# An antibody Fv against a Mesorhizobium DUF5071 protein

The target, a DUF5071 domain-containing protein from Mesorhizobium: MIDLQSLLPRDKYDLDSIPLIVKAGYPAIAPILDELLDWTADGNWPVARPLADFFVTLGPPLIDPISQVLQGTDGTQKWHCINLIVQRLPTDILRGLEKDLRRLADYPSDDDRREEVDVEAREILLRLEPVQT

The starting Fv: VH: QVQLVESGGGLVKPGGSLRLSCAASGFTFSNGSMSWVRQAPGKGLEWVGRIKSKAYGATTDYAAPVKGRFTFSRDDSKNTLYLQMSSLKTEDTALYYCTTRRVLGFWSYEKKEYWGQGTLVTVSS VL: DIQMTQSPSSLSASVGDRVTITCRASQSIYIRLNWYQQKPGKAPKFLIYAFFFLAGGVPSRFRGSGSGTDFTLTISSLQPEDFATYYCQQYRYGQYTFGQGTKVEIK

Predicted starting complex, target first:
């Protein structure tokens, strides 16, 4: 039995944790996926990019944890979640987030507008629409 | 093909006014944000401002040097972006570009940014 | 306002060289940094967004990196078509501020 808490990065510089997380993989890391996602909240953290790279490979299991971030109150974290992860997802996975993306685009909070989360969400939604001639 | 064509540039005296247009085609203009960027001869790029789509109330952000003197507007029925300039100064002399960013592709998405060729504004006595 | 400072102002390099250009923001912009390439007489070309993602059609020899307020554009093996001026641009808080540019000249 792997102690899943020991797989979490010890700090924002703990790059050595990343290969262990990737090796454990899904579904083993499922119980800590929400906590791992929090380590992408600031794109300047050295662990953020390698974790985001791993997350974009997970497919459907990522939908609910991302949806919870997008329903939260932290516009900076939402912006990073969108730019590091969501914008990189295949269209079939993006459709599982469409409700959240439409809410952010159409009904942004003041913080969402300030951080331009609404702008980024709308850009992604354009990928889900038919091509115009 | 996405195309942007600026027009309306010319020679104007300090204190004067001028209206630039950016005609757009090849994409859904009404859902895109549009920007103006200028470049004085032999100098670097300078962001002038942005107007968001009507879904965001067509709100605008301006660079400090032009705030209060420049006004953006858009006419989605004509696929046209406008830049109204007033109280022009010699330091406003530049080639003015309009730009927009689009996301392309389905499986392997990519971002591209489209620029017009620019329209020259010269502010001189 | 956020100020962007590029260095160097210009550089000369040979085909095949590794070229590094730096850009410093006066305050935190997180990852909100674009890079642009401009050749004489042409409109700028969008190279990189969110400091490390390549725009569509950009060759993999271009790489963005950075930490905090300091960002770097690297060309791993300079090609003749890479002679240009390069601009960084920050885009936090609805303001889009360019650096002053770096001219890359081929020896």
């Amino acid at each position: 039995m792997i102690d899943l808490q020991s797989l979490l990065p010890r700090d924002k510089y703990d790059l050595d944790s990343i290969p262990l997380i990737v090796k454990a993989g899904y579904p083993a890391i499922a119980p800590i996926l929400d906590e791992l996602l929090d380590w992408t909240a600031d794109g300047n953290w050295p662990v953020a990019r390698p974790l985001a790279d791993f997350f974009v490979t997970l497919g459907p299991p990522l939908i609910d944890p991302i949806s919870q971030v997008l329903q939260g109150t932290d516009g900076t974290q939402k912006w990073h979640c969108i730019n590091l992860i969501v914008q990189r997802l295949p269209t079939d996975i993006l459709r599982g987030l469409e409700k959240d993306l439409r809410r952010l685009a159409d009904y942004p909070s003041d913080d969402d507008r300030r951080e331009e989360v609404d702008v980024e969400a709308r850009e992604i939604l354009l990928r889900l629409e038919p091509v115009q001639t | 093909q996405v195309q942007l064509v600026e027009s309306g540039g010319g020679l104007v005296k300090p204190g004067g006014s001028l209206r630039l247009s950016c005609a757009a085609s090849g994409f859904t203009f009404s859902n895109g944000s549009m920007s103006w960027v200028r470049q004085a001869p032999g100098k670097g790029l300078e962001w002038v401002g942005r107007i968001k789509s009507k879904a965001y109330g067509a709100t605008t952000d301006y660079a400090a040097p032009v705030k209060g003197r420049f006004t953006f507007s858009r006419d989605d029925s004509k696929n046209t972006l406008y830049l109204q300039m007033s109280s022009l100064k010699t330091e406003d002399t530049a080639l003015y570009y309009c730009t927009t960013r689009r996301v392309l592709g389905f499986w392997s998405y990519e971002k591209k940014e489209y620029w017009g060729q620019g329209t020259l504004v010269t502010v001189s006595s | 306002d956020i100020q962007m400072t590029q260095s160097p102002s210009s550089l000369s390099a040979s085909v095949g060289d590794r070229v590094t250009i730096t850009c410093r923001a006066s305050q935190s912009i997180y990852i909100r940094l674009n890079w642009y390439q401009q050749k004489p007489g042409k409109a700028p070309k969008f190279l990189i967004y969110a400091f490390f993602f390549l725009a569509g059609g950009v060759p993999s020899r271009f790489r963005g990196s950075g930490s905090g307020t300091d960002f770097t554009l690297t060309i791993s093996s300079l090609q003749p078509e890479d002679f240009a001026t390069y601009y960084c641009q920050q885009y936090r808080y609805g303001q889009y501020t360019f650096g002053q540019g770096t001219k890359v000249e081929i020896k």

The site is mostly helical. One part includes W79, H80, N83, L84, Q87 and R88, along with R49 and the loop from D42 to N44. Another, from R114 to R127, is rich in charged side chains.

Binder residues are marked VH or VL, and unmarked residues belong to the target. Numbering is sequential along each chain and follows no antibody scheme. All structures and outcomes here are computed, and none comes from an experiment. Each candidate is built on, and compared with, the best design so far, called the incumbent.

## The VH loops and CDR-L3

VH S33 in CDR-H1 and VH E110 in CDR-H3 make no lasting contact with the target. True or false: the VH S33I+E110L candidate binds less tightly than the starting design?

Prediction: False; it binds far more tightly and becomes the incumbent. VH I33 only grazes V119, and VH L110 has no steady partner, so direct contacts do not explain the gain. The hydrophobic side chains may help settle the loops, but neither substitution can be credited alone.

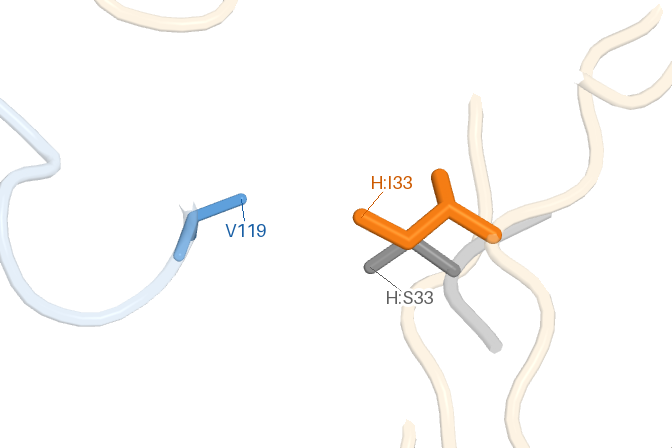
VH S33I beside V119, with the old side chain gray, the new one orange and the target blue. Only one of the repeated predictions is pictured each time, with dashes for its possible hydrogen bonds; only those that persist from model to model count as bonds in the text.

VL Y93 in CDR-L3 rests against R114. How would binding shift if the binder took on VL Y93G?

Prediction: It would likely weaken, so the incumbent stays. Glycine loses the R114 contact, although VH I33 settles against V119 and VL Y96 gains a hydrogen bond to E116. The missing ring, or a more flexible loop, may be responsible.

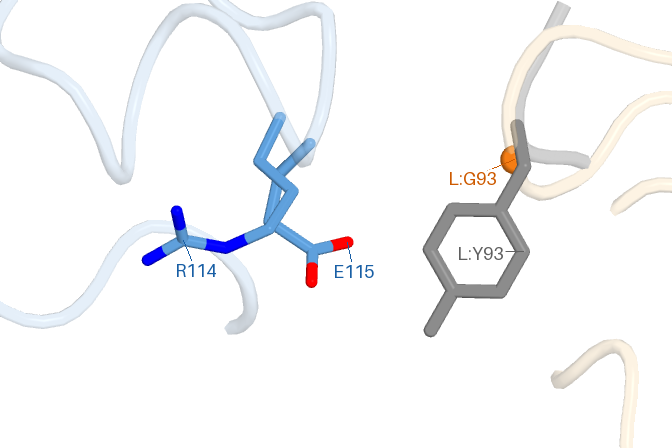
VL Y93G with target R114 and E115.

Is the binder improved by VL Y93A, which replaces that same ring on R114 with a methyl side chain?

Prediction: It appears not; binding worsens, and tyrosine is kept. Alanine also loses R114. The VL R92 salt bridge to E115 and the VH Y56 packing against D118 disappear, while VL Y96 bonds to E116 and VH K111 leans on E123. Since alanine lacks glycine's flexibility, lost packing against the arginine is the likelier common cause.

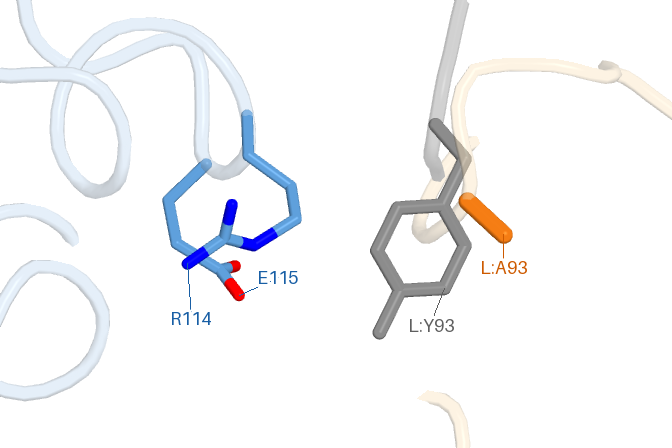
VL Y93A with target R114 and E115.

VL Y91, also in CDR-L3, just brushes W79. True or false: VL Y91F makes binding weaker than the incumbent's?

Prediction: False; binding tightens, and the substitution is carried forward. VL F91 now sits against W79, suggesting that this spot suits a ring without a polar hydroxyl. Elsewhere, VH K52 forms a salt bridge with E116, VH A55 meets R122 and VL Y49 hydrogen-bonds to N83, while VH Y56 loses its bond to the D118 backbone.

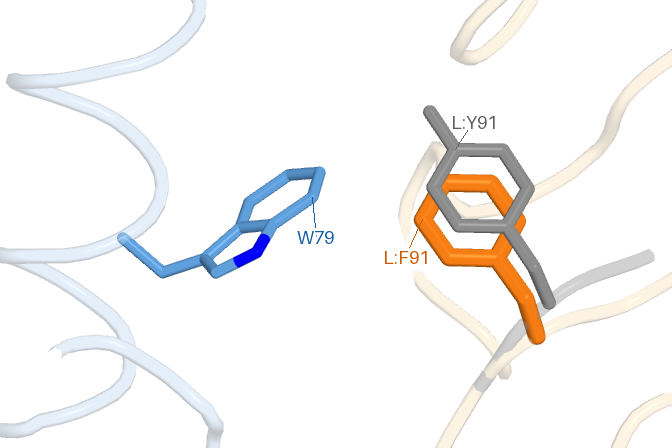
VL Y91F beside target W79.

## CDR-L1, CDR-L2 and CDR-H3

VL Y30 in CDR-L1 lies against D42, T76 and H80. What would VL Y30W do to binding?

Prediction: It would probably weaken greatly, and the incumbent stands. Tryptophan touches the same residues, so local contacts do not explain the loss. Across the interface, VH K52 loses E116 and VH A55 loses R122, while polar contacts form with D118, E120 and R127. The larger ring may shift how the whole Fv sits.

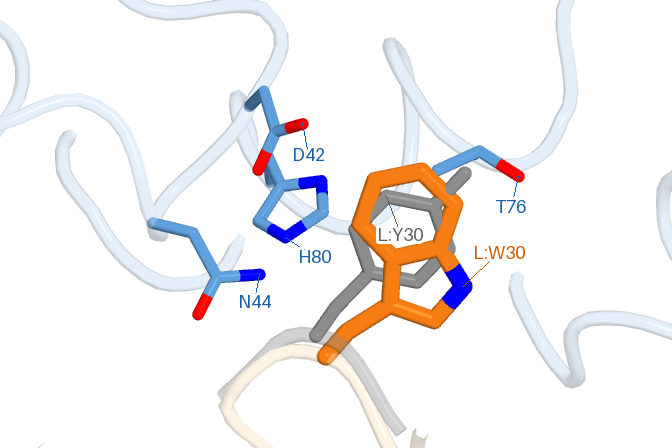
VL Y30W among target D42, N44, T76 and H80.

VH V103 in CDR-H3 contacts E123 and R127, and VL F52 in CDR-L2 contacts R49 and L84. Does VH V103P + VL F52L improve the binder?

Prediction: Apparently not; binding declines, and neither substitution is kept. Proline retains only R127 and leucine only R49. VH A55 also leaves R122, although VH Y56 regains its bond to the D118 backbone. Reduced packing is a plausible cause, but either substitution could be responsible.

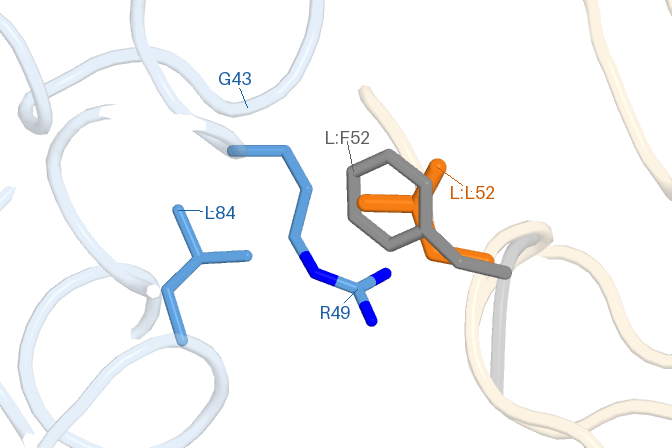
VL F52L with target G43, R49 and L84.

## Around R122, W79 and R49

VH Y56 in CDR-H2 lies across D118, V119 and R122. True or false: the VH Y56L candidate holds the target less tightly than the incumbent does?

Prediction: False; it binds more tightly and takes over as incumbent. Leucine keeps the same partners, and VH K52 gains contact with V119. A compact aliphatic side chain may fit better against the valine and the hydrocarbon stretch of R122.

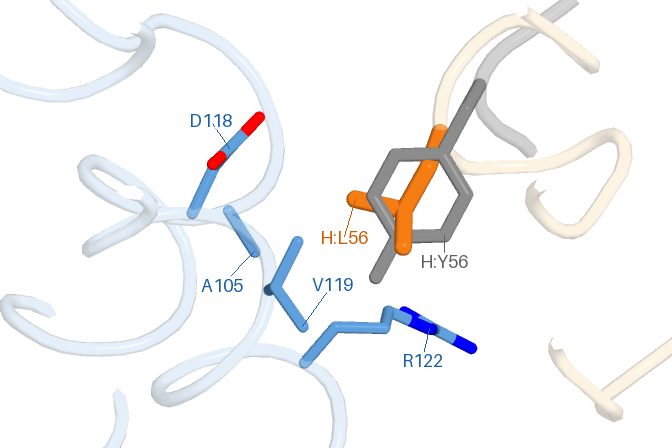
VH Y56L with target A105, D118, V119 and R122.

VL F91 rests on W79. How would binding respond to VL F91Y, which restores the starting residue?

Prediction: It would likely weaken, so phenylalanine stays. Tyrosine still contacts W79, but the VH K52 salt bridge to E116, the VL Y49 bond to N83 and the VH V103 contact with E123 are lost, while VH K111 pairs with E120. Both directions of this swap suggest that the hydroxyl disturbs the wider fit.

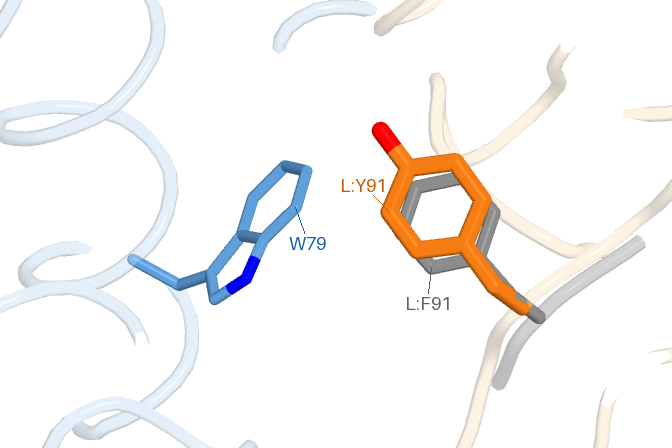
VL F91Y beside target W79.

VH L56 touches D118, V119 and R122, while VL F52 touches R49 and L84. Is the binder improved by VH L56Y + VL F52W?

Prediction: It appears not; binding worsens, and the incumbent remains. Tyrosine lets go of D118, and VH K52 leaves V119. Tryptophan keeps R49 and adds backbone-mediated hydrogen bonds with G43 and R49, but loses L84; VL F53 also reaches R49. Undoing the favorable leucine probably contributes, so the effect of tryptophan alone is unknown.

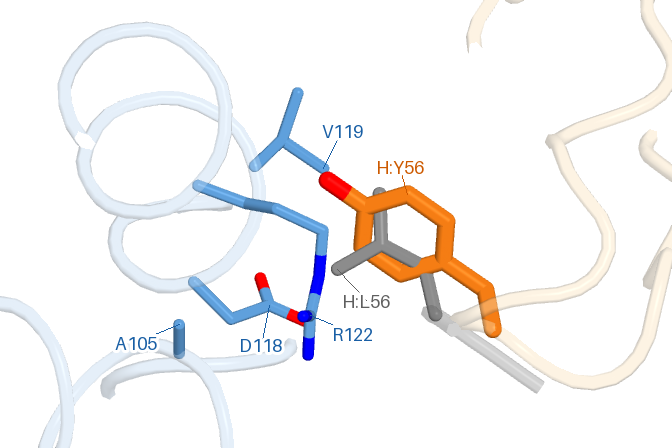
VH L56Y with target A105, D118, V119 and R122.

## The helical face from N83 to R88

VH Y109 in CDR-H3 leans on Q87 and R88. Framework residue VL Y49 sits against N83 and hydrogen-bonds to it and to E120. True or false: VH Y109S + VL Y49K loosens binding?

Prediction: True, it binds less tightly, and both tyrosines stay. Neither new residue holds a steady target contact, and VH K52 loses its salt bridge to E116. The loss of ring packing and hydrogen bonds probably matters, though each substitution's share is unclear.

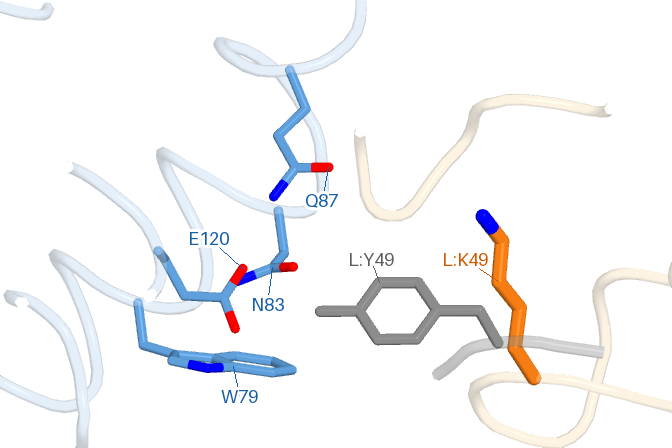
VL Y49K with target W79, N83, Q87 and E120.

How would binding change with VH Y109K alone, replacing the ring that lies on Q87 and R88?

Prediction: It would probably weaken, leaving the incumbent in place. Lysine only skims Q87 and R127, and the VH K52 salt bridge is again lost. Like serine, it lacks a broad ring, which may be what this surface needs. Its positive charge may also sit poorly near the arginines.

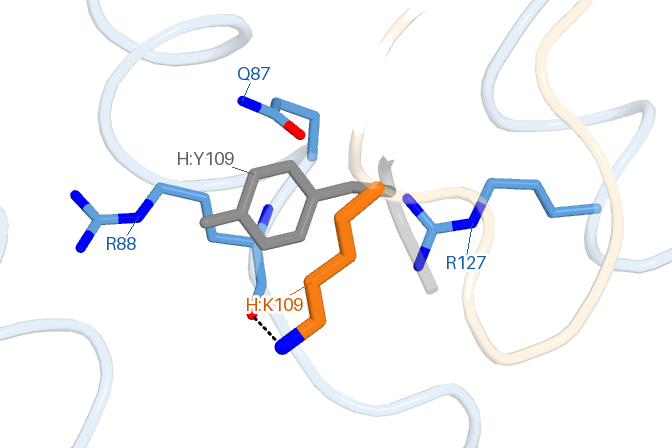
VH Y109K with target Q87, R88 and R127.

VH A55 in CDR-H2 touches R122, and VL F53 in CDR-L2 covers N83, L84 and R88. Does VH A55Q + VL F53Q make a better binder?

Prediction: It seems not; binding weakens, and the pair is dropped. VH Q55 still meets R122, while VL Q53 trades packing for hydrogen bonds to Q87 and the N83 backbone. E116 loses VH K52 and lies near the like-charged VH D61. The new bonds may not repay the lost aromatic contact, but neither substitution is tested alone.

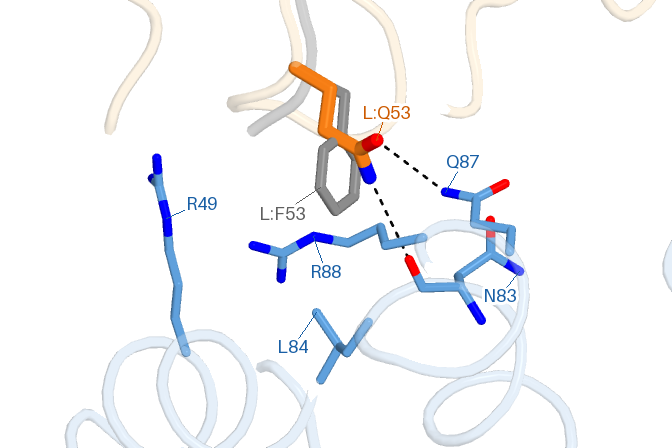
VL F53Q with target R49, N83, L84, Q87 and R88.

## Beside E115 and T91

VL R92 in CDR-L3 forms a salt bridge with E115. True or false: the VL R92S candidate binds less tightly than the incumbent?

Prediction: False; binding is roughly equal, and the incumbent is retained. Serine has no lasting target contact, while VH S108 meets R127 and VH D61 comes close to E116. The bridge may be worth little, perhaps because water competes for the charges or because VL R32 can also pair with E115.

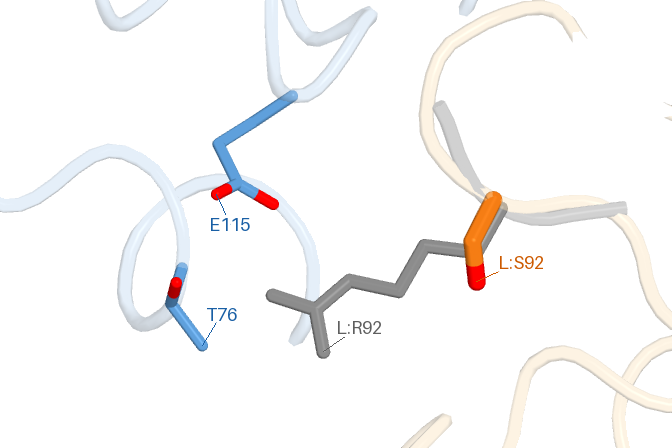
VL R92S with target T76 and E115.

VH F106 in CDR-H3 makes only glancing contact with T91 and R127. How would binding shift with VH F106D?

Prediction: It would probably not shift, and the substitution is not adopted. Aspartate finds no steady partner, which suggests that the ring it replaces contributes little.

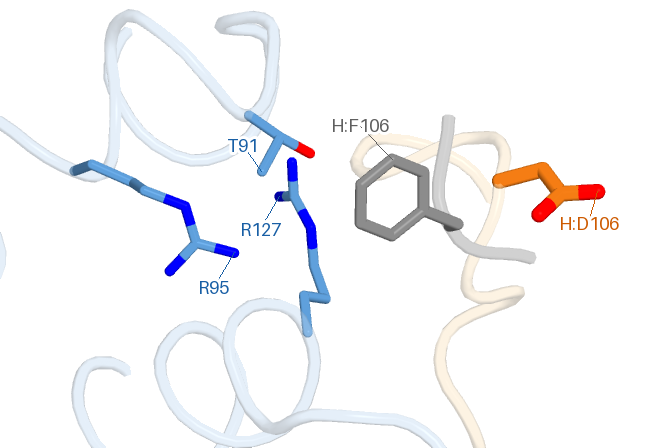
VH F106D with target T91, R95 and R127.

## The whole interface

The best design carries VH S33I+Y56L+E110L and VL Y91F. It is predicted to bind far better than the starting Fv, and its interface is modelled with confidence.

Its sequence: VH: QVQLVESGGGLVKPGGSLRLSCAASGFTFSNGIMSWVRQAPGKGLEWVGRIKSKALGATTDYAAPVKGRFTFSRDDSKNTLYLQMSSLKTEDTALYYCTTRRVLGFWSYLKKEYWGQGTLVTVSS VL: DIQMTQSPSSLSASVGDRVTITCRASQSIYIRLNWYQQKPGKAPKFLIYAFFFLAGGVPSRFRGSGSGTDFTLTISSLQPEDFATYYCQQFRYGQYTFGQGTKVEIK

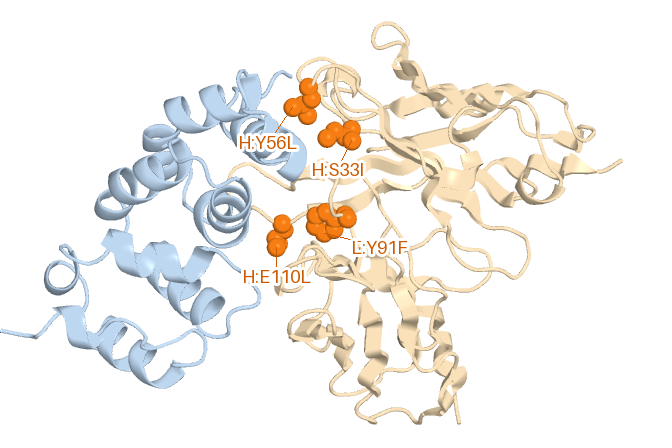
The final complex, with the target pale blue, the binder pale orange and the side chains that differ from the start as orange spheres.

What does this target want from a binder? The predictions favor aromatic rings over much of the site: VL Y30 at D42, T76 and H80, VL F91 at W79, VL Y93 at R114, and VH Y109 at Q87 and R88. They prefer leucine to tyrosine at VH 56, against D118, V119 and R122, and strongly favor the hydrophobic pair VH I33 and VH L110. Keeping VL Y49, VL F52, VL F53 and VH V103 also looks sensible, though that evidence comes only from paired substitutions.

Among charged contacts, the VH K52 salt bridge to E116 is lost in several candidates with weaker predicted binding, whereas the VL R92 bridge appears dispensable, as does the ring of VH F106. The predictions argue against tryptophan at VL 30, a ring hydroxyl at VL 91, very small residues at VL 93 and lysine at VH 109.